Interviewer: The site on this HTH hxlR-type domain-containing protein from the Parcubacteria group mixes nonpolar side chains with charged ones, many of them positive. How does a 67-residue minibinder cover the one kind while accommodating the other?

The target is: MNILQNSQYQKILSHGMKMLGDAWILLIIDQLRKKEKRFSQIEKEILNINPVTLTKRLKKMEQCHLIERDEQAKQTVYYRLTERGQELLPIIDSIEAYIHKHVQAEDCICKKDQ

The starting binder is: SEREELRRIARKFSRSSRDYARENGEDSSPFTELAREVEEASSEDELDAVIYRTDSDLEEILDRLEQ

Backbone model:
């Protein structure tokens, strides 16, 4: 492996991992899984997201071609997944499966609720 | 209600954007006006319009800060 190919691979991996490691981006994609949504519908469903943070993430996701903005009449905007954004859903499914199995519930808290 | 939940979201958005503008040395007065419009809005459509305009004004600030 020559050093140039290794360096380019590391740049690509670093960029992709920063995007895929962003919890807000992943939560937004999950919210858009079944249908397009307005800003308020997304904000309402993501626990504790600051609206400014949501705006920043939606702007970045659009720039990265993960979502599309659809401006409707009456100053209404809907967001929906692009085909590229939809390709992240299996990854999110795997993360959610891991969380369901191992985080918060089953090892420490789930026993108390029973 | 759906309208009052939407009002809470619009209120949070306009106020958070106002604070963001102030923290970054930007003009916060558009968000002060939008916060007033949140309380005067009488319909979900009016509240959606406030959210839309808040987003638009905030995006202009974000574009400036990227430069």
């Amino acid at each position: 492996m020559n050093i140039l190919q290794n360096s380019q691979y590391q740049k690509i991996l670093s960029h992709g991992m920063k995007m895929l490691g962003d919890a807000w981006i992943l939560l937004i994609i999950d919210q858009l899984r079944k249908k397009e949504k307005r800003f308020s519908q997304i904000e309402k469903e993501i626990l504790n997201i600051n609206p400014v943070t949501l705006t920043k993430r939606l702007k970045k996701m659009e720039q990265c071609h993960l979502i599309e903005r659809d401006e409707q009449a009456k100053q209404t905007v809907y967001y929906r997944l692009t085909e590229r954004g939809q390709e992240l859903l299996p990854i999110i499914d795997s993360i959610e499966a891991y969380i369901h199995k191992h985080v918060q519930a089953e090892d420490c808290i789930c026993k108390k609720d029973q | 209600s759906e309208r009052e939940e939407l009002r809470r979201i619009a209120r949070k958005f306009s106020r958070s954007s106002r604070d963001y503008a102030r923290e970054n040395g930007e003009d916060s007065s558009p968000f002060t006006e939008l916060a007033r419009e949140v309380e005067e809005a009488s319909s979900e459509d009016e509240l959606d319009a406030v959210i839309y305009r808040t987003d638009s004004d905030l995006e202009e600030i974000l574009d400036r800060l990227e430069q």

Designer: It uses helices 1 and 3, laying nonpolar side chains against the target's F39, P51 and V52 and pairing acids with its R38, K59 and R69. All structures and binding changes here are a model's predictions, not observations. Each mutant is compared with the incumbent, the best design so far.

Interviewer: What would you expect from L58A in the binder?

Designer: Much weaker predicted binding. In helix 3, this leucine rests against the target's V52 and T55. With alanine, the model finds no reliable placement for the binder, which suggests that a methyl group leaves too much space unfilled.

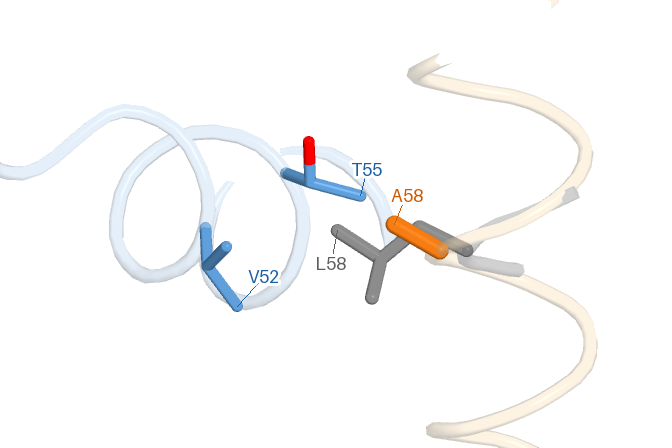
L58A beside the target's V52 and T55, with the old side chain gray, the new one orange and target residues blue. Throughout, dashed lines are the polar contacts of just the one model drawn; a bond that most other predictions lack is treated as absent in the text.

Interviewer: Is I9K expected to bind less well than the incumbent?

Designer: Yes, far weaker binding is predicted. This helix 1 isoleucine lies against the target's E43 and K44, and the mutant has no convincing docked arrangement. Lysine could in principle pair with E43, but a long, positive side chain may be unwelcome so near K44.

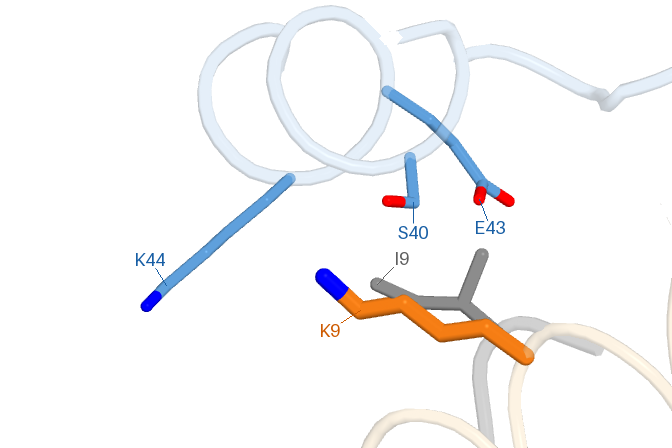
I9K with the target's S40, E43 and K44.

Interviewer: Would ordering E59L give me a better binder?

Designer: Yes, a better one by prediction. The helix 3 glutamate only grazes the target's T55, whereas leucine settles against T55, K59 and R69. Lysine and arginine have hydrocarbon stems, and covering them probably helps. Elsewhere, the binder's D55 gains a hydrogen bond to the target's Y79, while its I9 loses contact with the target's K44. This mutant becomes the incumbent.

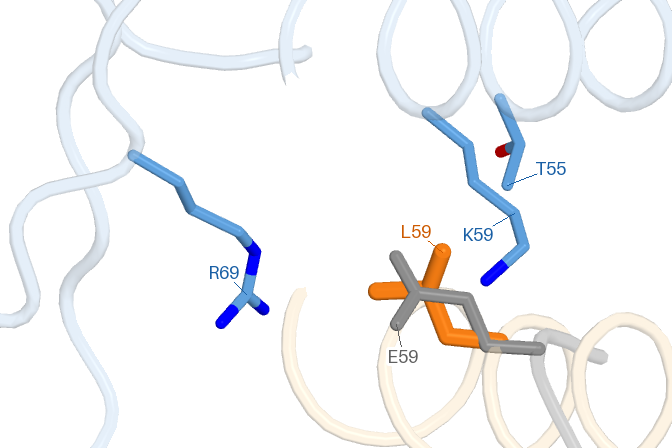
E59L with the target's T55, K59 and R69.

Interviewer: Before I put L6F on the order sheet, does it hurt binding?

Designer: Yes, predicted binding suffers badly. The helix 1 leucine just brushes the target's S40, and phenylalanine does little more against R38 and S40. The binder's E2 also loses its salt bridge to the target's K44. The ring might disturb how the helix sits, but these contacts hardly explain so large a drop.

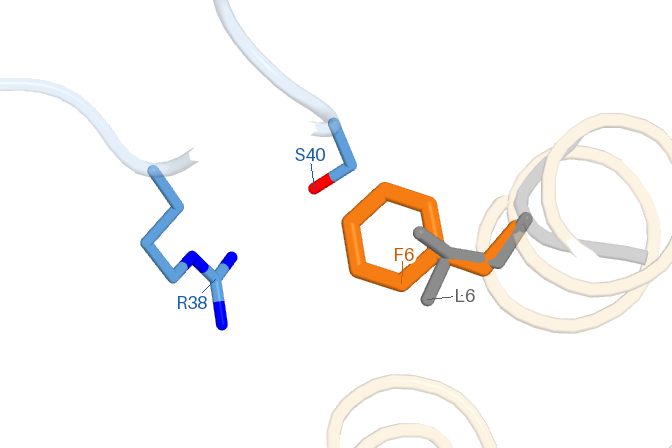
L6F with the target's R38 and S40.

Interviewer: Is A49G harmful or helpful?

Designer: Helpful, according to the model. Alanine and glycine alike make only glancing contact with the target's Q75 from helix 3. Glycine usually destabilizes a helix, and the contacts offer no reason for the gain. It joins E59L in the incumbent.

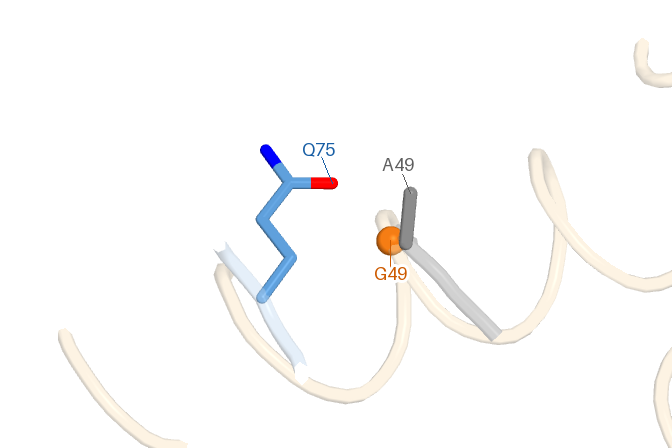
A49G with the target's Q75.

Interviewer: Should I worry about what Y20F does to binding?

Designer: No, it seems to leave predicted binding alone. Either ring reaches from helix 1 to the target's V52 and K56, so the hydroxyl looks dispensable. The incumbent keeps tyrosine.

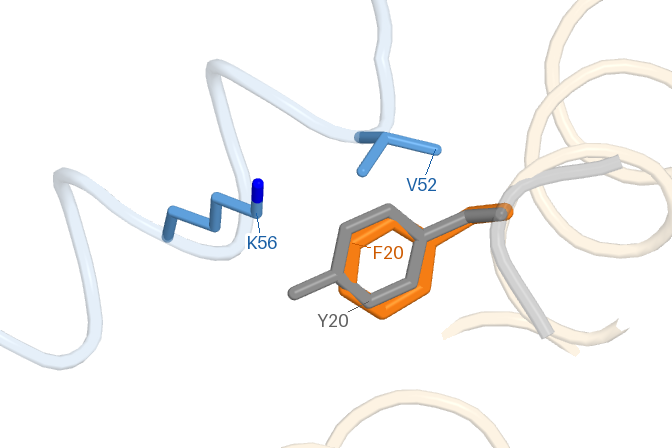
Y20F with the target's V52 and K56.

Interviewer: What would you expect if I9T were tested against the target?

Designer: Roughly unchanged binding, the model says. The incumbent's isoleucine now sits against the target's S40 and E43. Threonine retains both contacts and adds a hydrogen bond to E43. A compact, branched, uncharged side chain seems sufficient where lysine is poorly tolerated. Isoleucine stays.

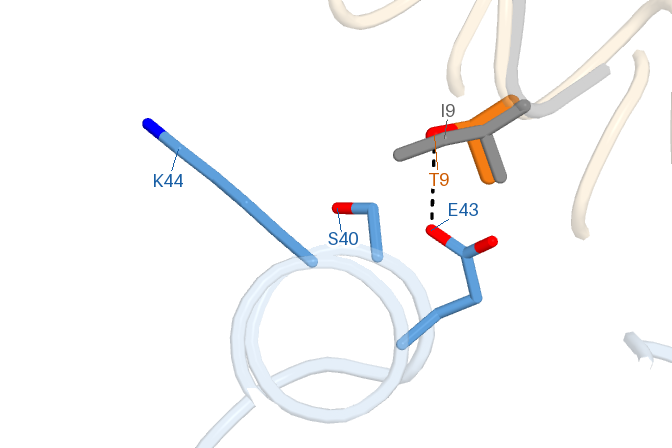
I9T with the target's S40, E43 and K44.

Interviewer: Would you anticipate F13T falling below the incumbent?

Designer: Yes, weaker binding is predicted. From helix 1, phenylalanine spans the target's F39 and P51. Threonine keeps P51 and hydrogen-bonds to E43, but gives up F39. The binder's S16 moves against the target's P51, and its I9 loses the target's E43. The new contacts apparently cannot replace a well-fitted ring.

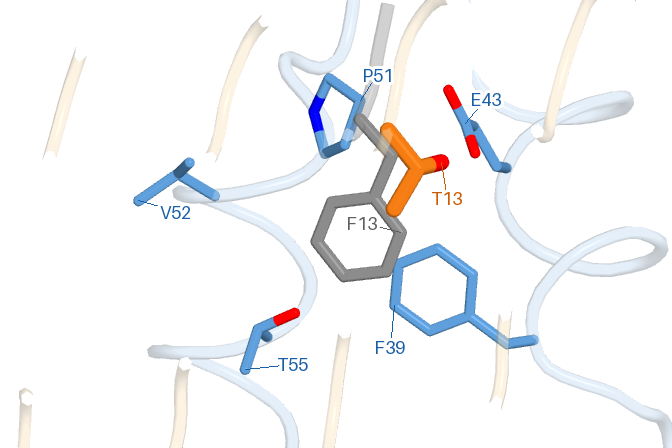
F13T with the target's F39, E43, P51, V52 and T55.

Interviewer: Would S17P be an upgrade on what I have?

Designer: No, it is predicted to be a much worse binder. The serine scarcely meets the target's V52, yet with proline no dependable complex emerges. Proline cannot donate a backbone hydrogen bond, so it probably distorts helix 1 between the binder's F13 and Y20.

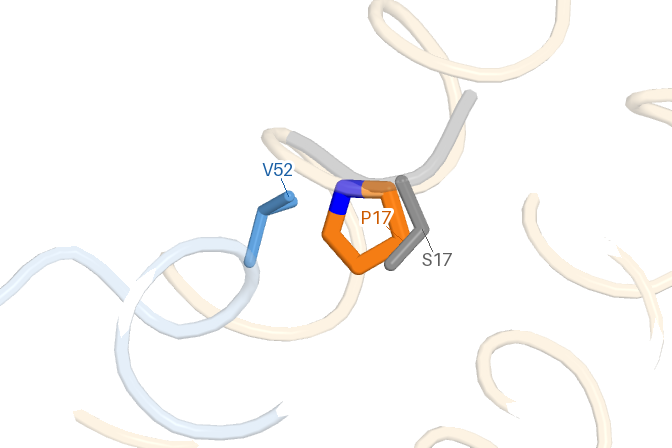
S17P with the target's V52.

Interviewer: Before I order I51A, does it cost any binding?

Designer: Yes, a great deal in the model. This helix 3 isoleucine presses on the target's F39, while alanine makes no lasting contact. The binder's D55 also loses its hydrogen bond to the target's T55. As with F13T, uncovering F39 appears costly.

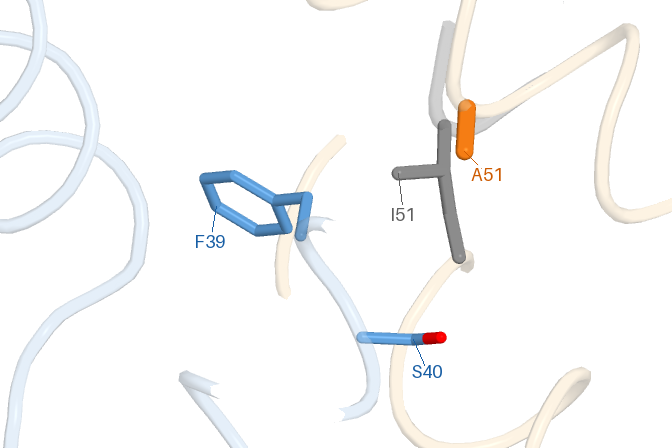
I51A with the target's F39 and S40.

Interviewer: Does E2H help or harm?

Designer: Neither, by prediction. At the start of helix 1, glutamate forms a salt bridge with the target's K44, and histidine holds no consistent contact. That bridge seems to be worth little, so its loss is an unlikely explanation for L6F. Glutamate remains.

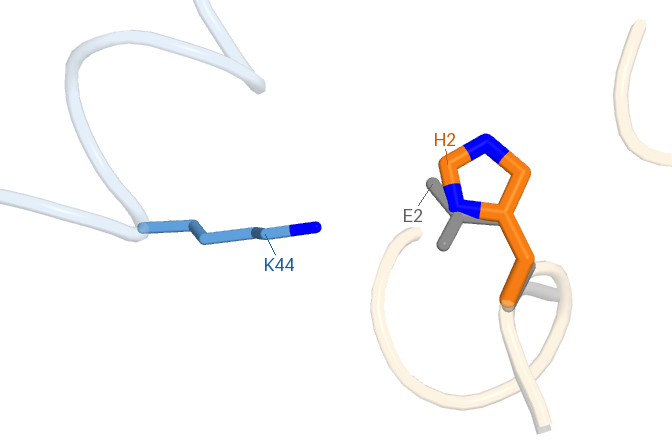
E2H with the target's K44.

Interviewer: Is F13W any cause for concern?

Designer: Yes, binding is predicted to worsen sharply. Tryptophan touches the target's F39 and P51 just as phenylalanine does, so the contacts alone don't explain it. The larger ring may fit awkwardly. With threonine also worse, I infer a preference for phenylalanine's size and shape.

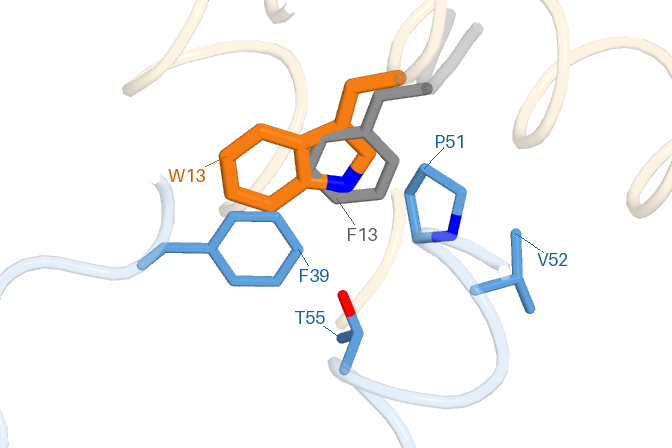
F13W with the target's F39, P51, V52 and T55.

Interviewer: What do you expect of D55E?

Designer: Stronger predicted binding. In helix 3, aspartate forms a salt bridge with the target's R69 and hydrogen bonds to its T55 and Y79. Glutamate keeps R69 and Y79 but releases T55. Its extra methylene may let the acid meet those two partners at a better angle. The incumbent now carries E59L, A49G and D55E.

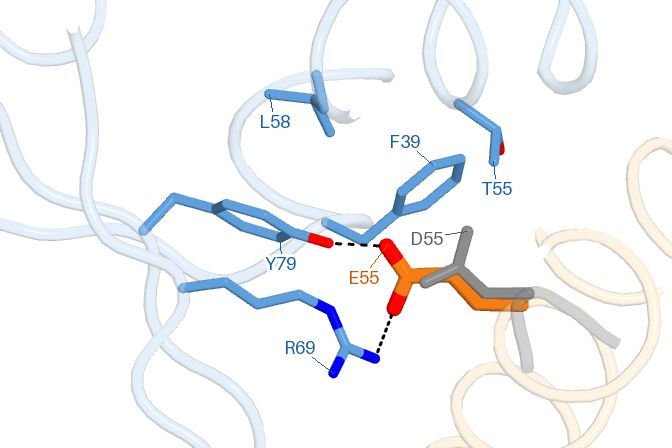
D55E with the target's F39, T55, L58, R69 and Y79.

Interviewer: Is K12N predicted to bind less well than the incumbent?

Designer: No, comparable binding is expected. Both side chains lean from helix 1 onto the target's P51, and in the mutant the binder's S16 does too. A positive charge seems unnecessary here, though the incumbent retains lysine.

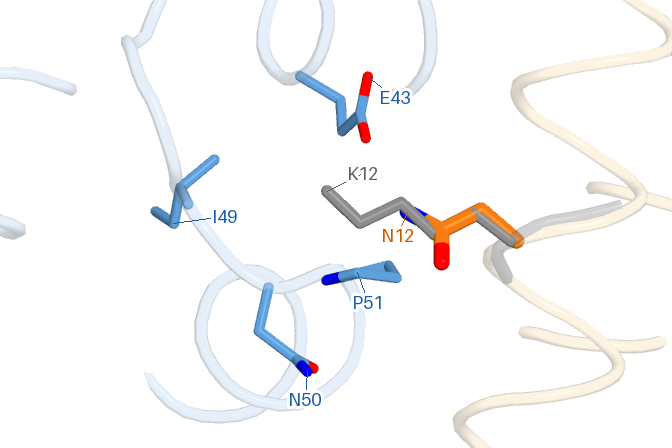
K12N with the target's E43, I49, N50 and P51.

Interviewer: Would ordering D63E get me a better binder?

Designer: No, an equivalent one by prediction. Near the end of helix 3, either acid forms a salt bridge with the target's K59. That flexible lysine can presumably accommodate both lengths. Aspartate stays.

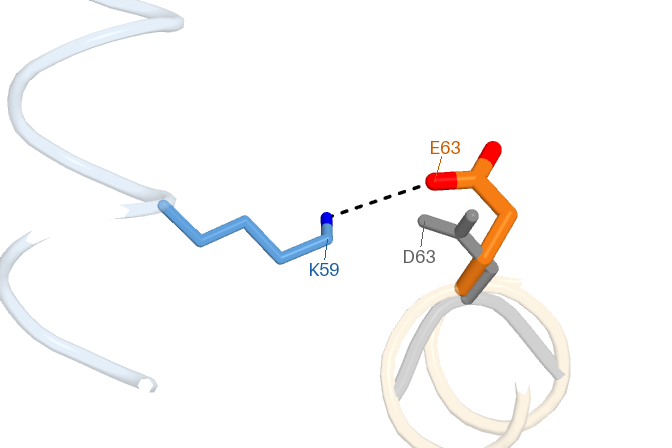
D63E with the target's K59.

Interviewer: Before E55K goes on the order sheet, does binding suffer?

Designer: Yes, severely in the model. Lysine still hydrogen-bonds to the target's Y79, but the salt bridge with its R69 gives way to two positive charges close together. Repulsion is the likely cause, consistent with both acids faring better here.

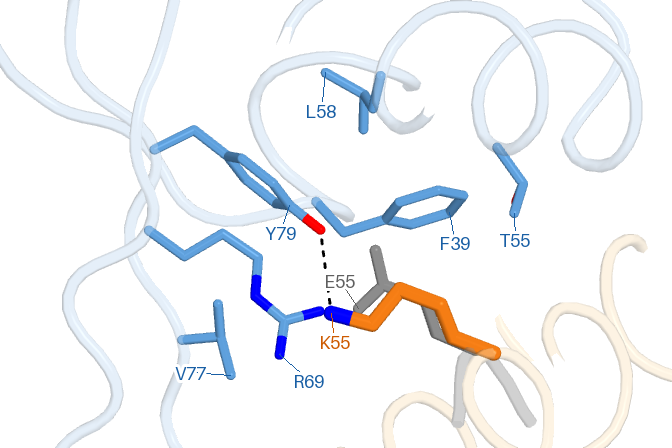
E55K with the target's F39, T55, L58, R69, V77 and Y79.

Interviewer: Is S16A helpful or harmful?

Designer: Neither, as modelled. The helix 1 serine skims the target's N50, P51 and V52, while alanine sits more firmly on P51. Either small side chain appears adequate, and the incumbent keeps serine.

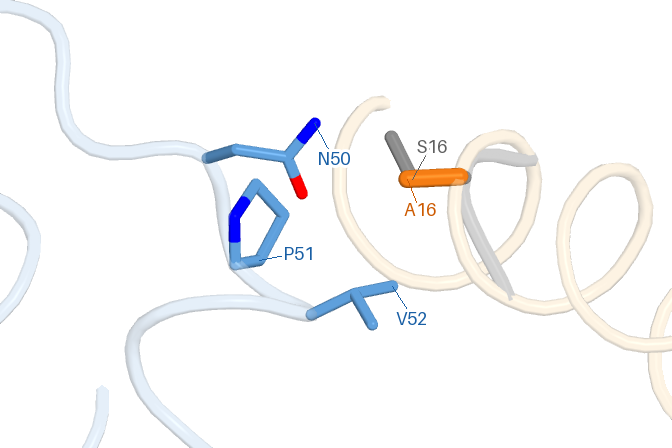
S16A with the target's N50, P51 and V52.

Interviewer: Should I be uneasy about D63Y?

Designer: No, predicted binding holds about level. Aspartate's salt bridge to the target's K59 is replaced by a ring lying along that lysine. The packing may compensate, or this position may simply contribute little. The change is not carried forward.

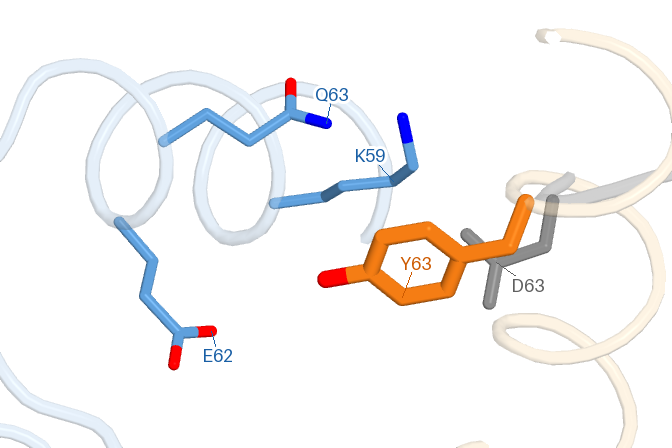
D63Y with the target's K59, E62 and Q63.

Interviewer: What would you expect from K12R?

Designer: About the same predicted binding. Arginine keeps lysine's contact with the target's P51, adding a salt bridge to its E43 and a hydrogen bond to its I49 backbone. Such bonds may gain little over bonds to water. Lysine stays.

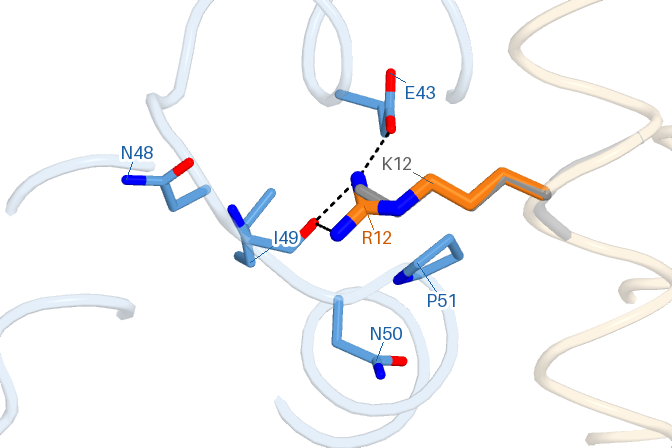
K12R with the target's E43, N48, I49, N50 and P51.

Interviewer: Which design comes out best overall?

Designer: The one with A49G, D55E and E59L, which has a confidently modelled interface and far better predicted binding than the start.

Its sequence is: SEREELRRIARKFSRSSRDYARENGEDSSPFTELAREVEEASSEDELDGVIYRTESDLLEILDRLEQ

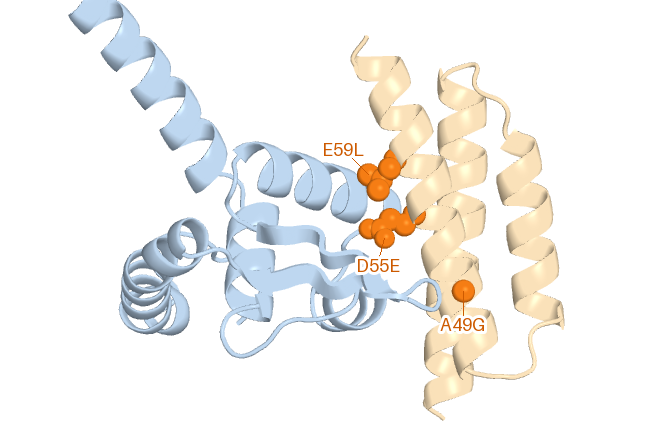
The final complex, with the target pale blue, the binder pale orange and the side chains that differ from the start as orange spheres.

Interviewer: So what does this target want from a binder?

Designer: The predictions favor well-fitted nonpolar side chains at binder positions 13, 51, 58 and 59: phenylalanine across the target's F39 and P51, isoleucine on its F39, leucine on its V52 and T55, and leucine along its T55 and K59. They favor an acid at binder position 55, preferably glutamate, facing the target's R69 and Y79. Glycine at binder position 49 is favored for unclear reasons.

The binder's D48, Y52, L62 and E66 also make contacts, but no mutant probes them. Its positions 2, 12, 16 and 63 tolerate the alternatives tried, 20 accepts either ring, and 9 accepts isoleucine or threonine. The model argues against shrinking binder residues 13, 51 or 58, enlarging 6 or 13, placing lysine at 9 or 55, and interrupting helix 1 with proline.